Client: The target is a FadR/GntR family transcriptional regulator from Paraburkholderia strydomiana.

Target sequence: MFAILELRTCIETEAAGLAAQRADARDLENILRALQAIEARAEHGEDASSEDLQFPLQIARTTRTPYLVDVLSQLDPRMSPRANLDPERSLSRVNNEHTDIYEAIARGEAEGARAAMRMHLINSRERMRRASSAPRE

Starting binder: SPPPTPAEVPEIEAQIEEQIRRLKSLIQRLNRADDEGDEEEAERLEAEIVEVLLIIIALLVRLLQ

A model of the two together, with the target as the first chain:
């Protein structure tokens, strides 16, 4: 059943839109730090699972709605992004997606932030699907 | 729909908190059903999780207007 994944996508997408309306300078620093932590782990070929979880959680914290953080924390084990097919290529695409989200939030563009987050989540599910189906050899 | 009154806010928050507790319990039960290979129970629990998430979303929409 994909309904849980779709509801999670709706929640993260709306959290990005709200964050764009509510972020202050400290929020933006925390979001930027979270995406940079992912980049640093990925650059060294290291597992970024913990850092991947912090990026959407920091965006949710920016909304000042603790219930969004609570809900996403309950759901996070279900949707860990992976970049196993082509780490260098996947890293570049994932970094661009994270940067697009961050920049839309920093500009206060609620609709832009929603769109960027939705595209990132669609792409992340497709990357996970391909990784699950890909031959290991 | 109108925004909640100040008296309604704690009631909505209490309902959200209760539904989040339900969500946590359902996810734990779903993980157990998956581990045991109980597909019928897993499908039932997934449907309950969807229902709970929809309730939480509706309550959040009321709170965040």
């Amino acid at each position: 059943m994909f309904a849980i994944l779709e509801l999670r996508t709706c929640i993260e997408t709306e959290a990005a839109g709200l964050a764009a309306q509510r972020a202050d300078a400290r929020d933006l620093e925390n979001i930027l730090r979270a995406l940079q932590a992912i980049e640093a782990r990925a650059e060294h070929g290291e597992d970024a699972s913990s850092e991947d979880l912090q990026f959407p959680l920091q965006i949710a914290r920016t909304t000042r709605t603790p219930y969004l953080v609570d809900v996403l924390s309950q759901l996070d084990p279900r949707m860990s992004p992976r970049a196993n097919l082509d780490p260098e290529r996947s890293l570049s695409r994932v970094n661009n997606e994270h940067t697009d989200i961050y920049e839309a939030i920093a500009r206060g563009e609620a609709e832009g932030a929603r769109a960027a987050m939705r595209m990132h989540l669609i792409n992340s599910r497709e990357r996970m699907r391909r990784a699950s189906s890909a031959p290991r050899e | 729909s109108p925004p909640p009154t100040p008296a309604e806010v704690p009631e909505i928050e209490a309902q959200i908190e209760e539904q989040i507790r339900r969500l946590k319990s359902l996810i734990q039960r779903l993980n157990r059903a998956d581990d045991e290979g109980d597909e019928e129970e897993a499908e039932r629990l997934e449907a309950e999780i969807v229902e709970v998430l929809l309730i939480i979303i509706a309550l959040l929409v009321r709170l965040l207007q």

Consultant: All structures and binding outcomes here are computed predictions, not laboratory measurements.

Client: The first variant is I16W/I27V/L60R. Binder I16 in helix 1 and L60 in helix 2 both lie against target Y67, while binder I27 meets target Q74. What happens?

Consultant: Predicted binding is greatly reduced, and no reliable bound arrangement emerges. A bulky tryptophan and a charged arginine may disrupt the nonpolar surface around the tyrosine, but the effects of the edits cannot be separated. The starting binder remains the template, the best design so far, on which edits are made.

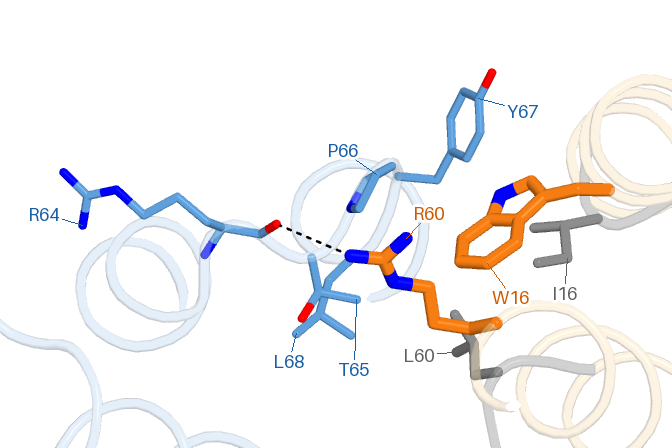
Binder edits L60R/I16W are shown near target T65, Y67 and L68, with old side chains gray, new ones orange and target residues blue. Throughout, dashed lines are the polar contacts of just the one model drawn; the text goes by what most predictions agree on, which may be fewer bonds.

Client: What about E43A? Binder E43, in helix 2, has no lasting contact with the target.

Consultant: Predicted binding is essentially unchanged, so the template keeps E43. Alanine also finds no partner, which suggests that the negative charge here matters little to the interface.

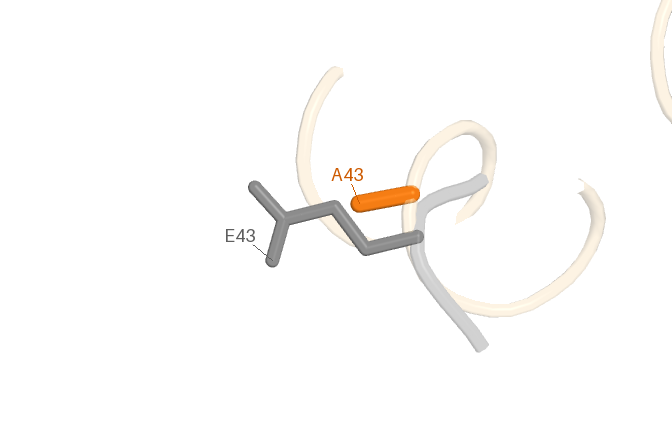
Binder edit E43A is shown, with no target residue close enough to draw.

Client: Binder L64, at the end of helix 2, rests on target T65. How does L64F fare?

Consultant: Predicted affinity is lower. Phenylalanine still touches T65, so the contacts do not explain the loss. Its rigid ring may fit less comfortably than leucine while reaching no additional partner.

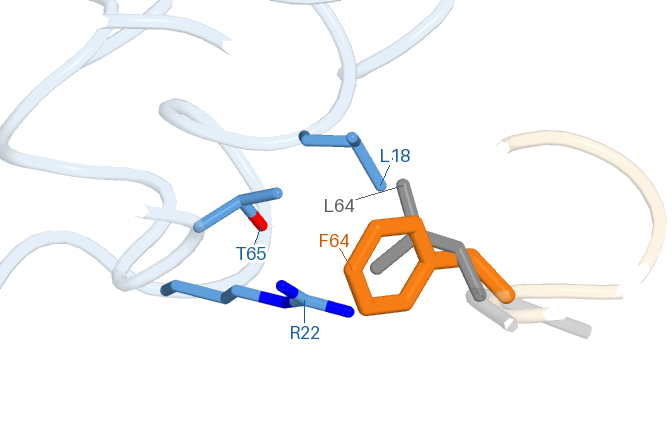
Binder edit L64F appears beside target L18, R22 and T65.

Client: Next is E17R/L23M/L53Y. Binder E17 lies against target Y67 and hydrogen bonds to it, binder L23 touches target Q74, and binder L53, midway along helix 2, meets target L7 and L75.

Consultant: Predicted binding is sharply reduced, and the binder's placement becomes uncertain. Arginine cannot accept a hydrogen bond as glutamate does, and tyrosine brings a large ring and a hydroxyl between two target leucines. Either could hurt, though this variant isolates neither.

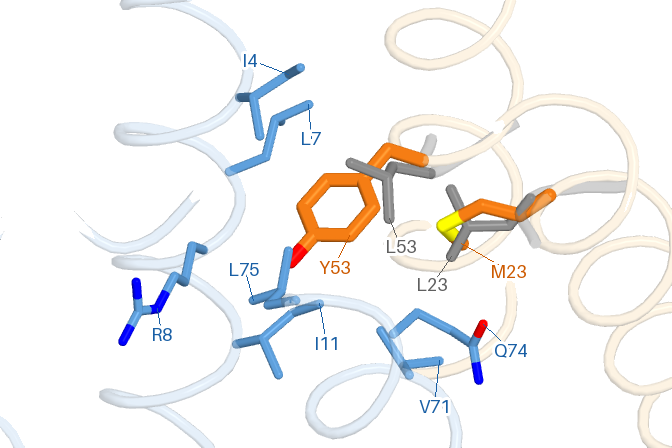
Binder edits L53Y/L23M are shown with target L7, V71, Q74 and L75.

Client: Binder E13 and I16 in helix 1 and L63 in helix 2 all touch target Y67. What does E13H/I16F/L63Q do?

Consultant: It lowers predicted affinity. Binder H13 hydrogen bonds to Y67 and F16 stays against it, while Q63 shifts to target P66 and bonds to its backbone. Binder L64 also reaches target L18. However, Y67 loses its hydrogen bond with binder E17 and its contact with binder L60. The new polar contacts may not repay the disturbance around the tyrosine.

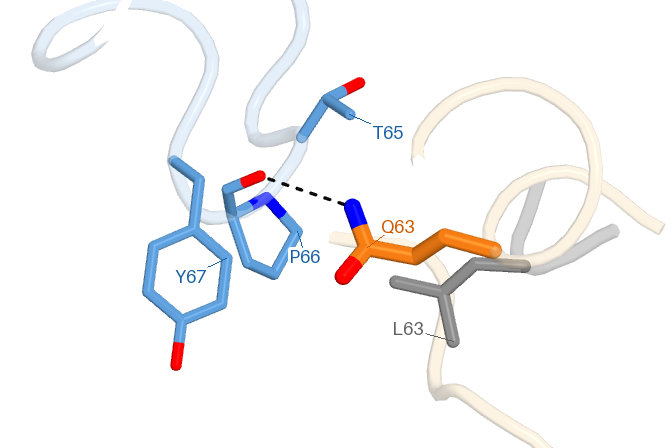
Binder edit L63Q is drawn with target T65, P66 and Y67.

Client: And E13L/E17Q/L30F, all in helix 1? Both glutamates contact target Y67, and binder L30 leans on target R78.

Consultant: Predicted binding is reduced. Binder L13 touches target P66 as well as Y67, and F30 moves to target M1 and M79. Binder N31 gains a hydrogen bond to target D76, and binder D35 a salt bridge to R78. Meanwhile, binder Q17 touches Y67 without a hydrogen bond, and binder L60 and L63 leave that ring. The losses around Y67 plausibly outweigh the gains elsewhere.

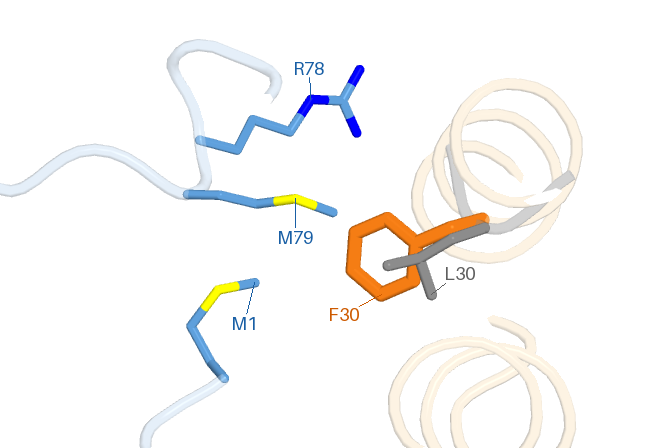
Binder edit L30F is shown among target M1, R78 and M79.

Client: E13M/E17M/L23Q changes the same glutamates beside target Y67, plus the leucine against target Q74. What is the result?

Consultant: Predicted affinity is far lower, with no dependable model of the complex. Methionine is a poor substitute for the hydrogen bonding of binder E17, and glutamine makes a nonpolar position polar. Both are possible causes.

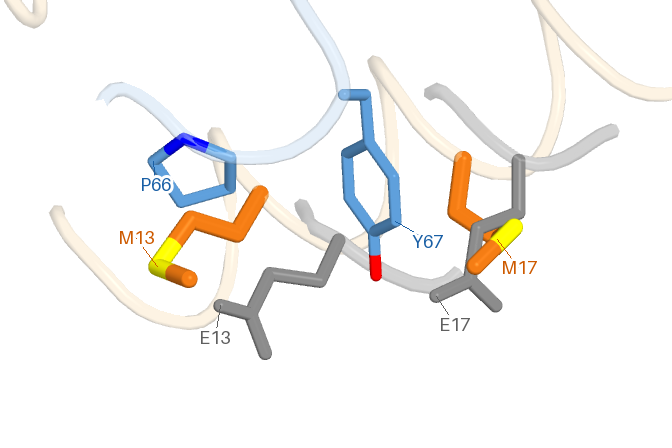
Binder edits E17M/E13M appear next to target P66 and Y67.

Client: What does L23M do alone, where the binder's leucine touches target Q74?

Consultant: It leaves predicted binding about the same. Methionine reaches target V71 as well as Q74, while binder L60 loses target Y67. A flexible nonpolar chain seems acceptable here, which points to the other edits as the trouble in E17R/L23M/L53Y. The template keeps L23.

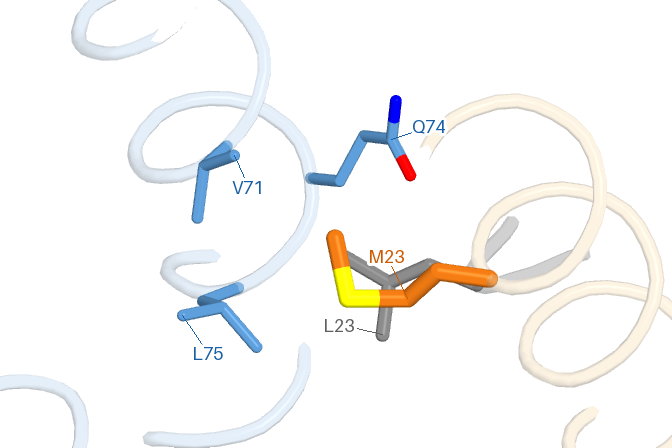
Binder edit L23M is shown with target V71, Q74 and L75.

Client: Binder I56, in helix 2, sits against target V71. How about I56Y?

Consultant: There is a large drop in predicted affinity, and the binder has no well-defined position on the target. Isoleucine against valine is a compact hydrophobic pairing, and there is probably too little room for a tyrosine ring and its hydroxyl.

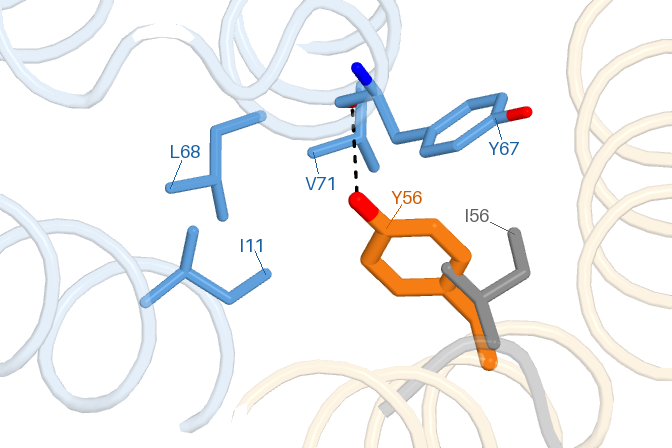
Binder edit I56Y is drawn near target I11, Y67, L68 and V71.

Client: And L53H, replacing the binder leucine that spans target L7 and L75?

Consultant: Predicted binding is strongly reduced here too, without a trustworthy bound structure. Histidine is flat and polar, and leucine side chains offer its nitrogens no hydrogen bonds, so burying it is likely costly.

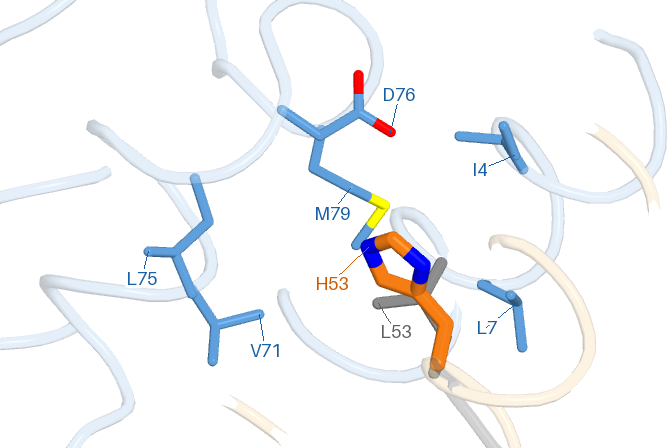
Binder edit L53H appears with target I4, L7, V71 and L75.

Client: E43L puts a hydrophobic side chain where the binder's glutamate has no regular target partner. Does that matter?

Consultant: Predicted affinity stays about level. Like alanine, leucine forms no persistent contact, presumably because the position is too far from the target. The edit is not kept.

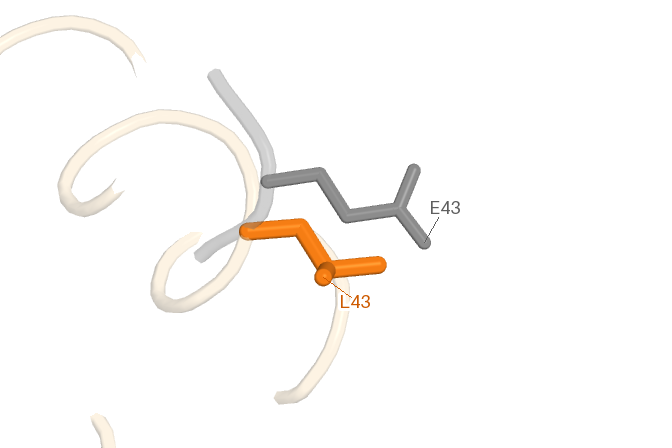
Binder edit E43L is shown, with no target residue within drawing range.

Client: Next comes I16E/I27V/I49L. These binder isoleucines touch target Y67, Q74 and I4, respectively.

Consultant: Predicted affinity is much lower, and no convincing complex forms in the prediction. A carboxylate replacing a nonpolar contact with the tyrosine is a reasonable suspect, but the shorter valine or differently branched leucine could contribute.

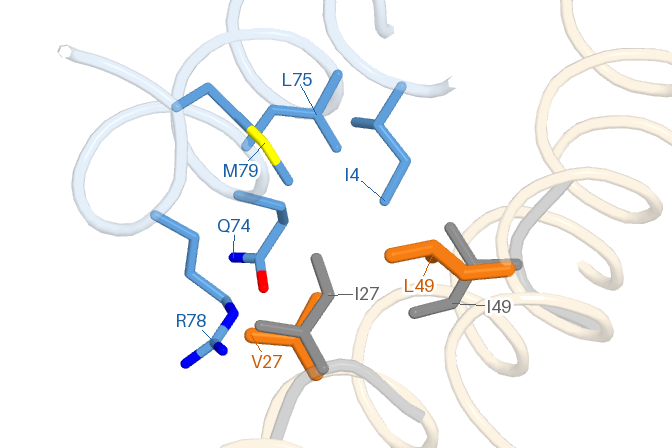
Binder edits I27V/I49L are drawn with target I4, Q74 and L75.

Client: Binder V61, late in helix 2, makes no consistent contact with the target. What comes of V61A?

Consultant: Predicted binding is improved, and this variant becomes the template. Alanine makes no consistent contact either, so direct interactions do not explain the gain. It favors helices more than the beta-branched valine does, and may steady the segment carrying binder L60, L63 and L64.

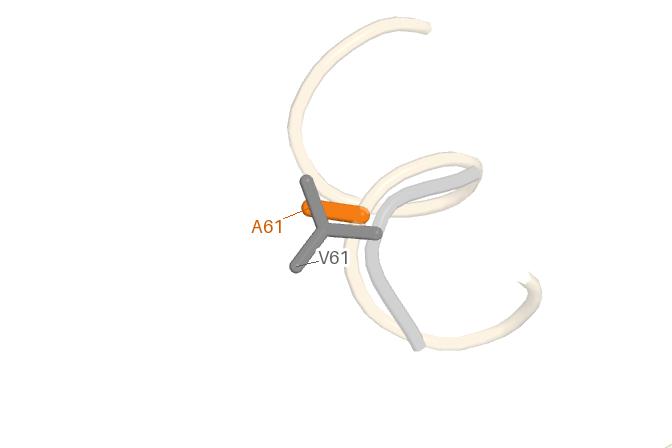
Binder edit V61A is shown, with no target residue near enough to include.

Client: On that template, the neighboring binder L60 lies against target Y67. How does L60M turn out?

Consultant: Predicted affinity is lower. Methionine keeps Y67 and adds target L68, but binder I20 loses target D70, binder I56 loses target V71, and binder I57 loses target L7. The longer side chain may shift the helices enough to loosen their fit elsewhere.

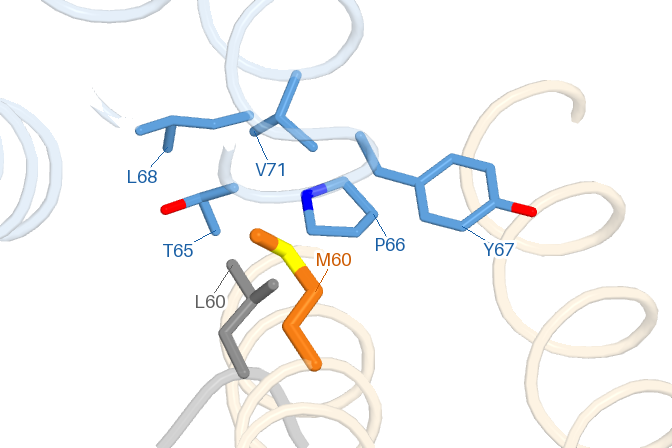
Binder edit L60M is drawn with target Y67, L68 and V71.

Client: Binder V50 touches target A3 and L7, binder L53 now touches just L7, and binder L63 touches target Y67. What about V50A/L53F/L63I?

Consultant: Predicted binding is heavily reduced, leaving the bound arrangement unresolved. All the new residues are nonpolar, so shape is the likely problem. Alanine may leave a gap, phenylalanine may crowd its neighbors, and isoleucine branches closer to the backbone.

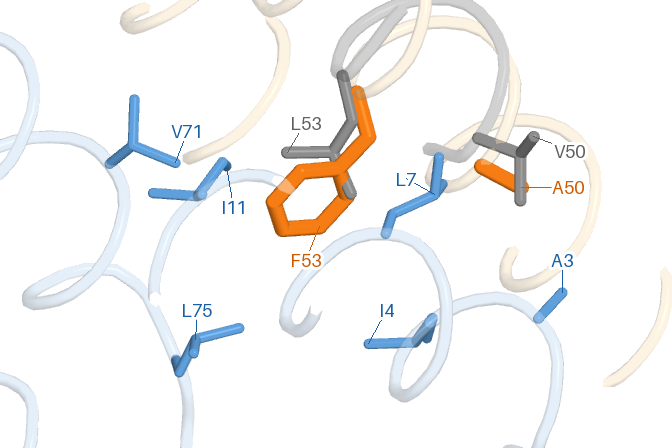
Binder edits L53F/V50A appear with target A3, I4, L7 and L75.

Client: What happens with L53V, changing only that binder leucine against target L7?

Consultant: It gives a far lower predicted affinity. Valine reaches target L7 and L75, while binder I27 loses the contact it has with L75 in the template, and binder N31 settles against target R78. These small shifts hardly explain so large a loss. Valine is shorter and less suited to a helix, and together with L53H this suggests that the position needs leucine's shape as well as its hydrophobicity.

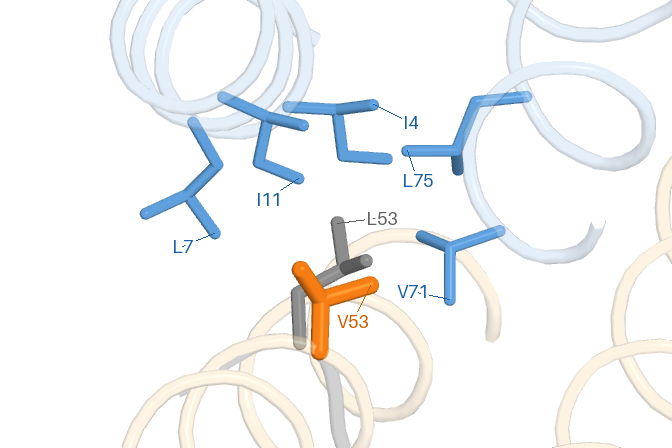
Binder edit L53V is shown among target I4, L7, V71 and L75.

Client: Next is I12L/E13K/E48Q. Binder E13 rests on target Y67, whereas binder I12 in helix 1 and E48 in helix 2 have no lasting target contacts.

Consultant: Predicted affinity is higher, and all three edits join V61A in the template. Binder K13 stays against Y67, and L12 and Q48 still lack regular partners. Binder K24 gains a backbone hydrogen bond with target Q74, while binder L23 loses Q74 and binder I27 loses target L75. Lysine can lay its carbon chain along a ring with its charge in water, and removing two glutamates may ease repulsion within this acidic binder. No single edit can be given the credit.

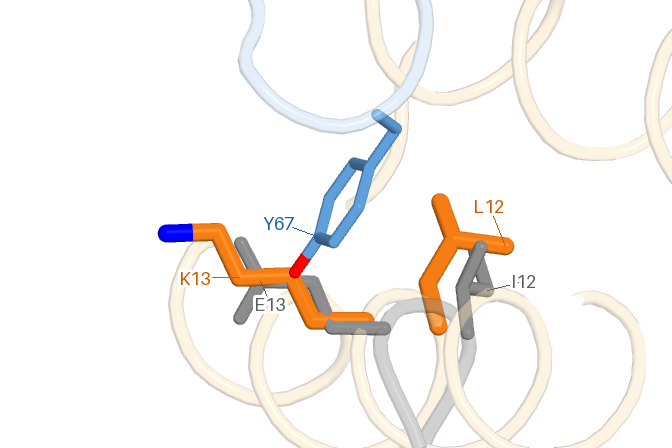
Binder edits E13K/I12L are drawn with target Y67.

Client: And K13L, replacing that binder lysine beside target Y67?

Consultant: Predicted binding is greatly reduced. Leucine still meets Y67, and the only contact lost is a distant one, between binder E46 and target M1, so the contacts offer little explanation. The position may be partly exposed to water and better served by a flexible chain with a charged tip, as both lysine and glutamate provide.

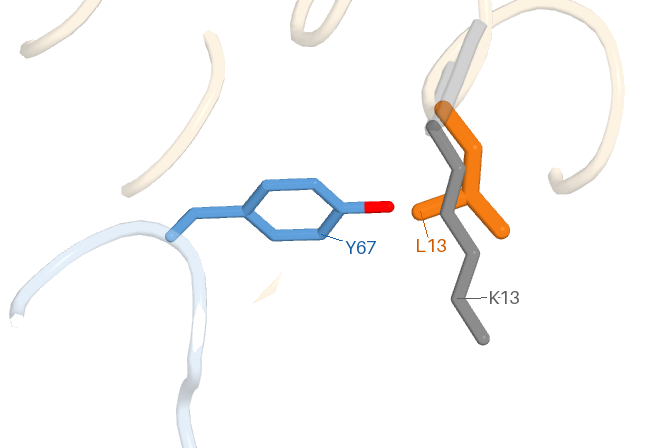
Binder edit K13L appears beside target Y67.

Client: Binder I27, in helix 1, lies against target Q74. What does I27V do by itself?

Consultant: Predicted binding is about unchanged, and the template keeps I27. Valine only grazes Q74 and binder K24 loses its backbone hydrogen bond there, but binder L23 regains contact with Q74, perhaps compensating. This tolerance suggests that I16E or I49L is behind the loss in I16E/I27V/I49L, although the templates differ.

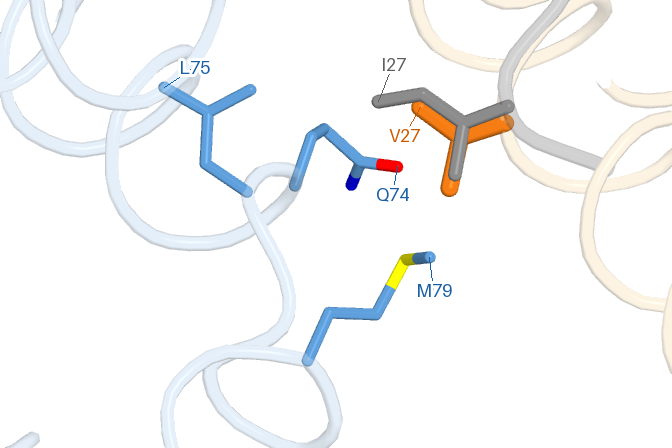
Binder edit I27V is shown with target Q74, L75 and M79.

Client: Which design comes out best overall?

Consultant: It is the template carrying I12L/E13K/E48Q/V61A. Its predicted binding is greatly improved over the starting binder's, and its interface is modelled with confidence.

Final binder: SPPPTPAEVPELKAQIEEQIRRLKSLIQRLNRADDEGDEEEAERLEAQIVEVLLIIIALLARLLQ

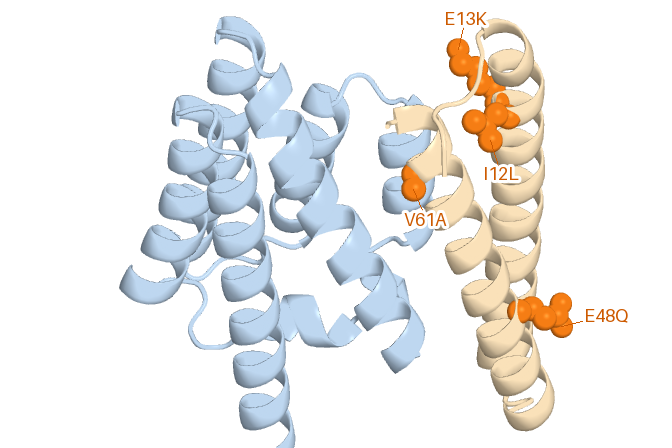
The whole final complex is shown with the target pale blue, the binder pale orange and the I12L/E13K/E48Q/V61A side chains as orange spheres.

Client: So what does this target want from a binder?

Consultant: The predictions favor closely fitted aliphatic side chains over the target's nonpolar patch of A3, I4, L7, I11, V71 and L75. Binder helix 2 supplies them through I49, V50, L53, L54, I56 and I57. Leucine at 53 and isoleucine at 56 look especially important, since every replacement tried there sharply lowers predicted affinity. At the ends of this stretch, binder E46 hydrogen bonds to the backbone of target M1, and binder L64 rests on target T65.

The other focus is target Y67. The predictions favor surrounding it with binder I16, I20, L60 and L63, a hydrogen bonding glutamate at 17, and lysine rather than leucine at 13. Near target V71 and Q74, binder L23, K24 and I27 form a more forgiving edge that accepts methionine at 23 or valine at 27. Contacts with target R78 appear dispensable, as the best design has none.

The changes to avoid in the binder are rings at 53, 56 or 64, a shorter side chain at 53, methionine at 60, and probably charges at 16 or 60. Extra contacts do not help when they come with a looser fit around Y67. Both gains in predicted binding leave the aliphatic contact residues in place and alter positions at or beyond the rim of the interface, where helix preference and charge may matter most.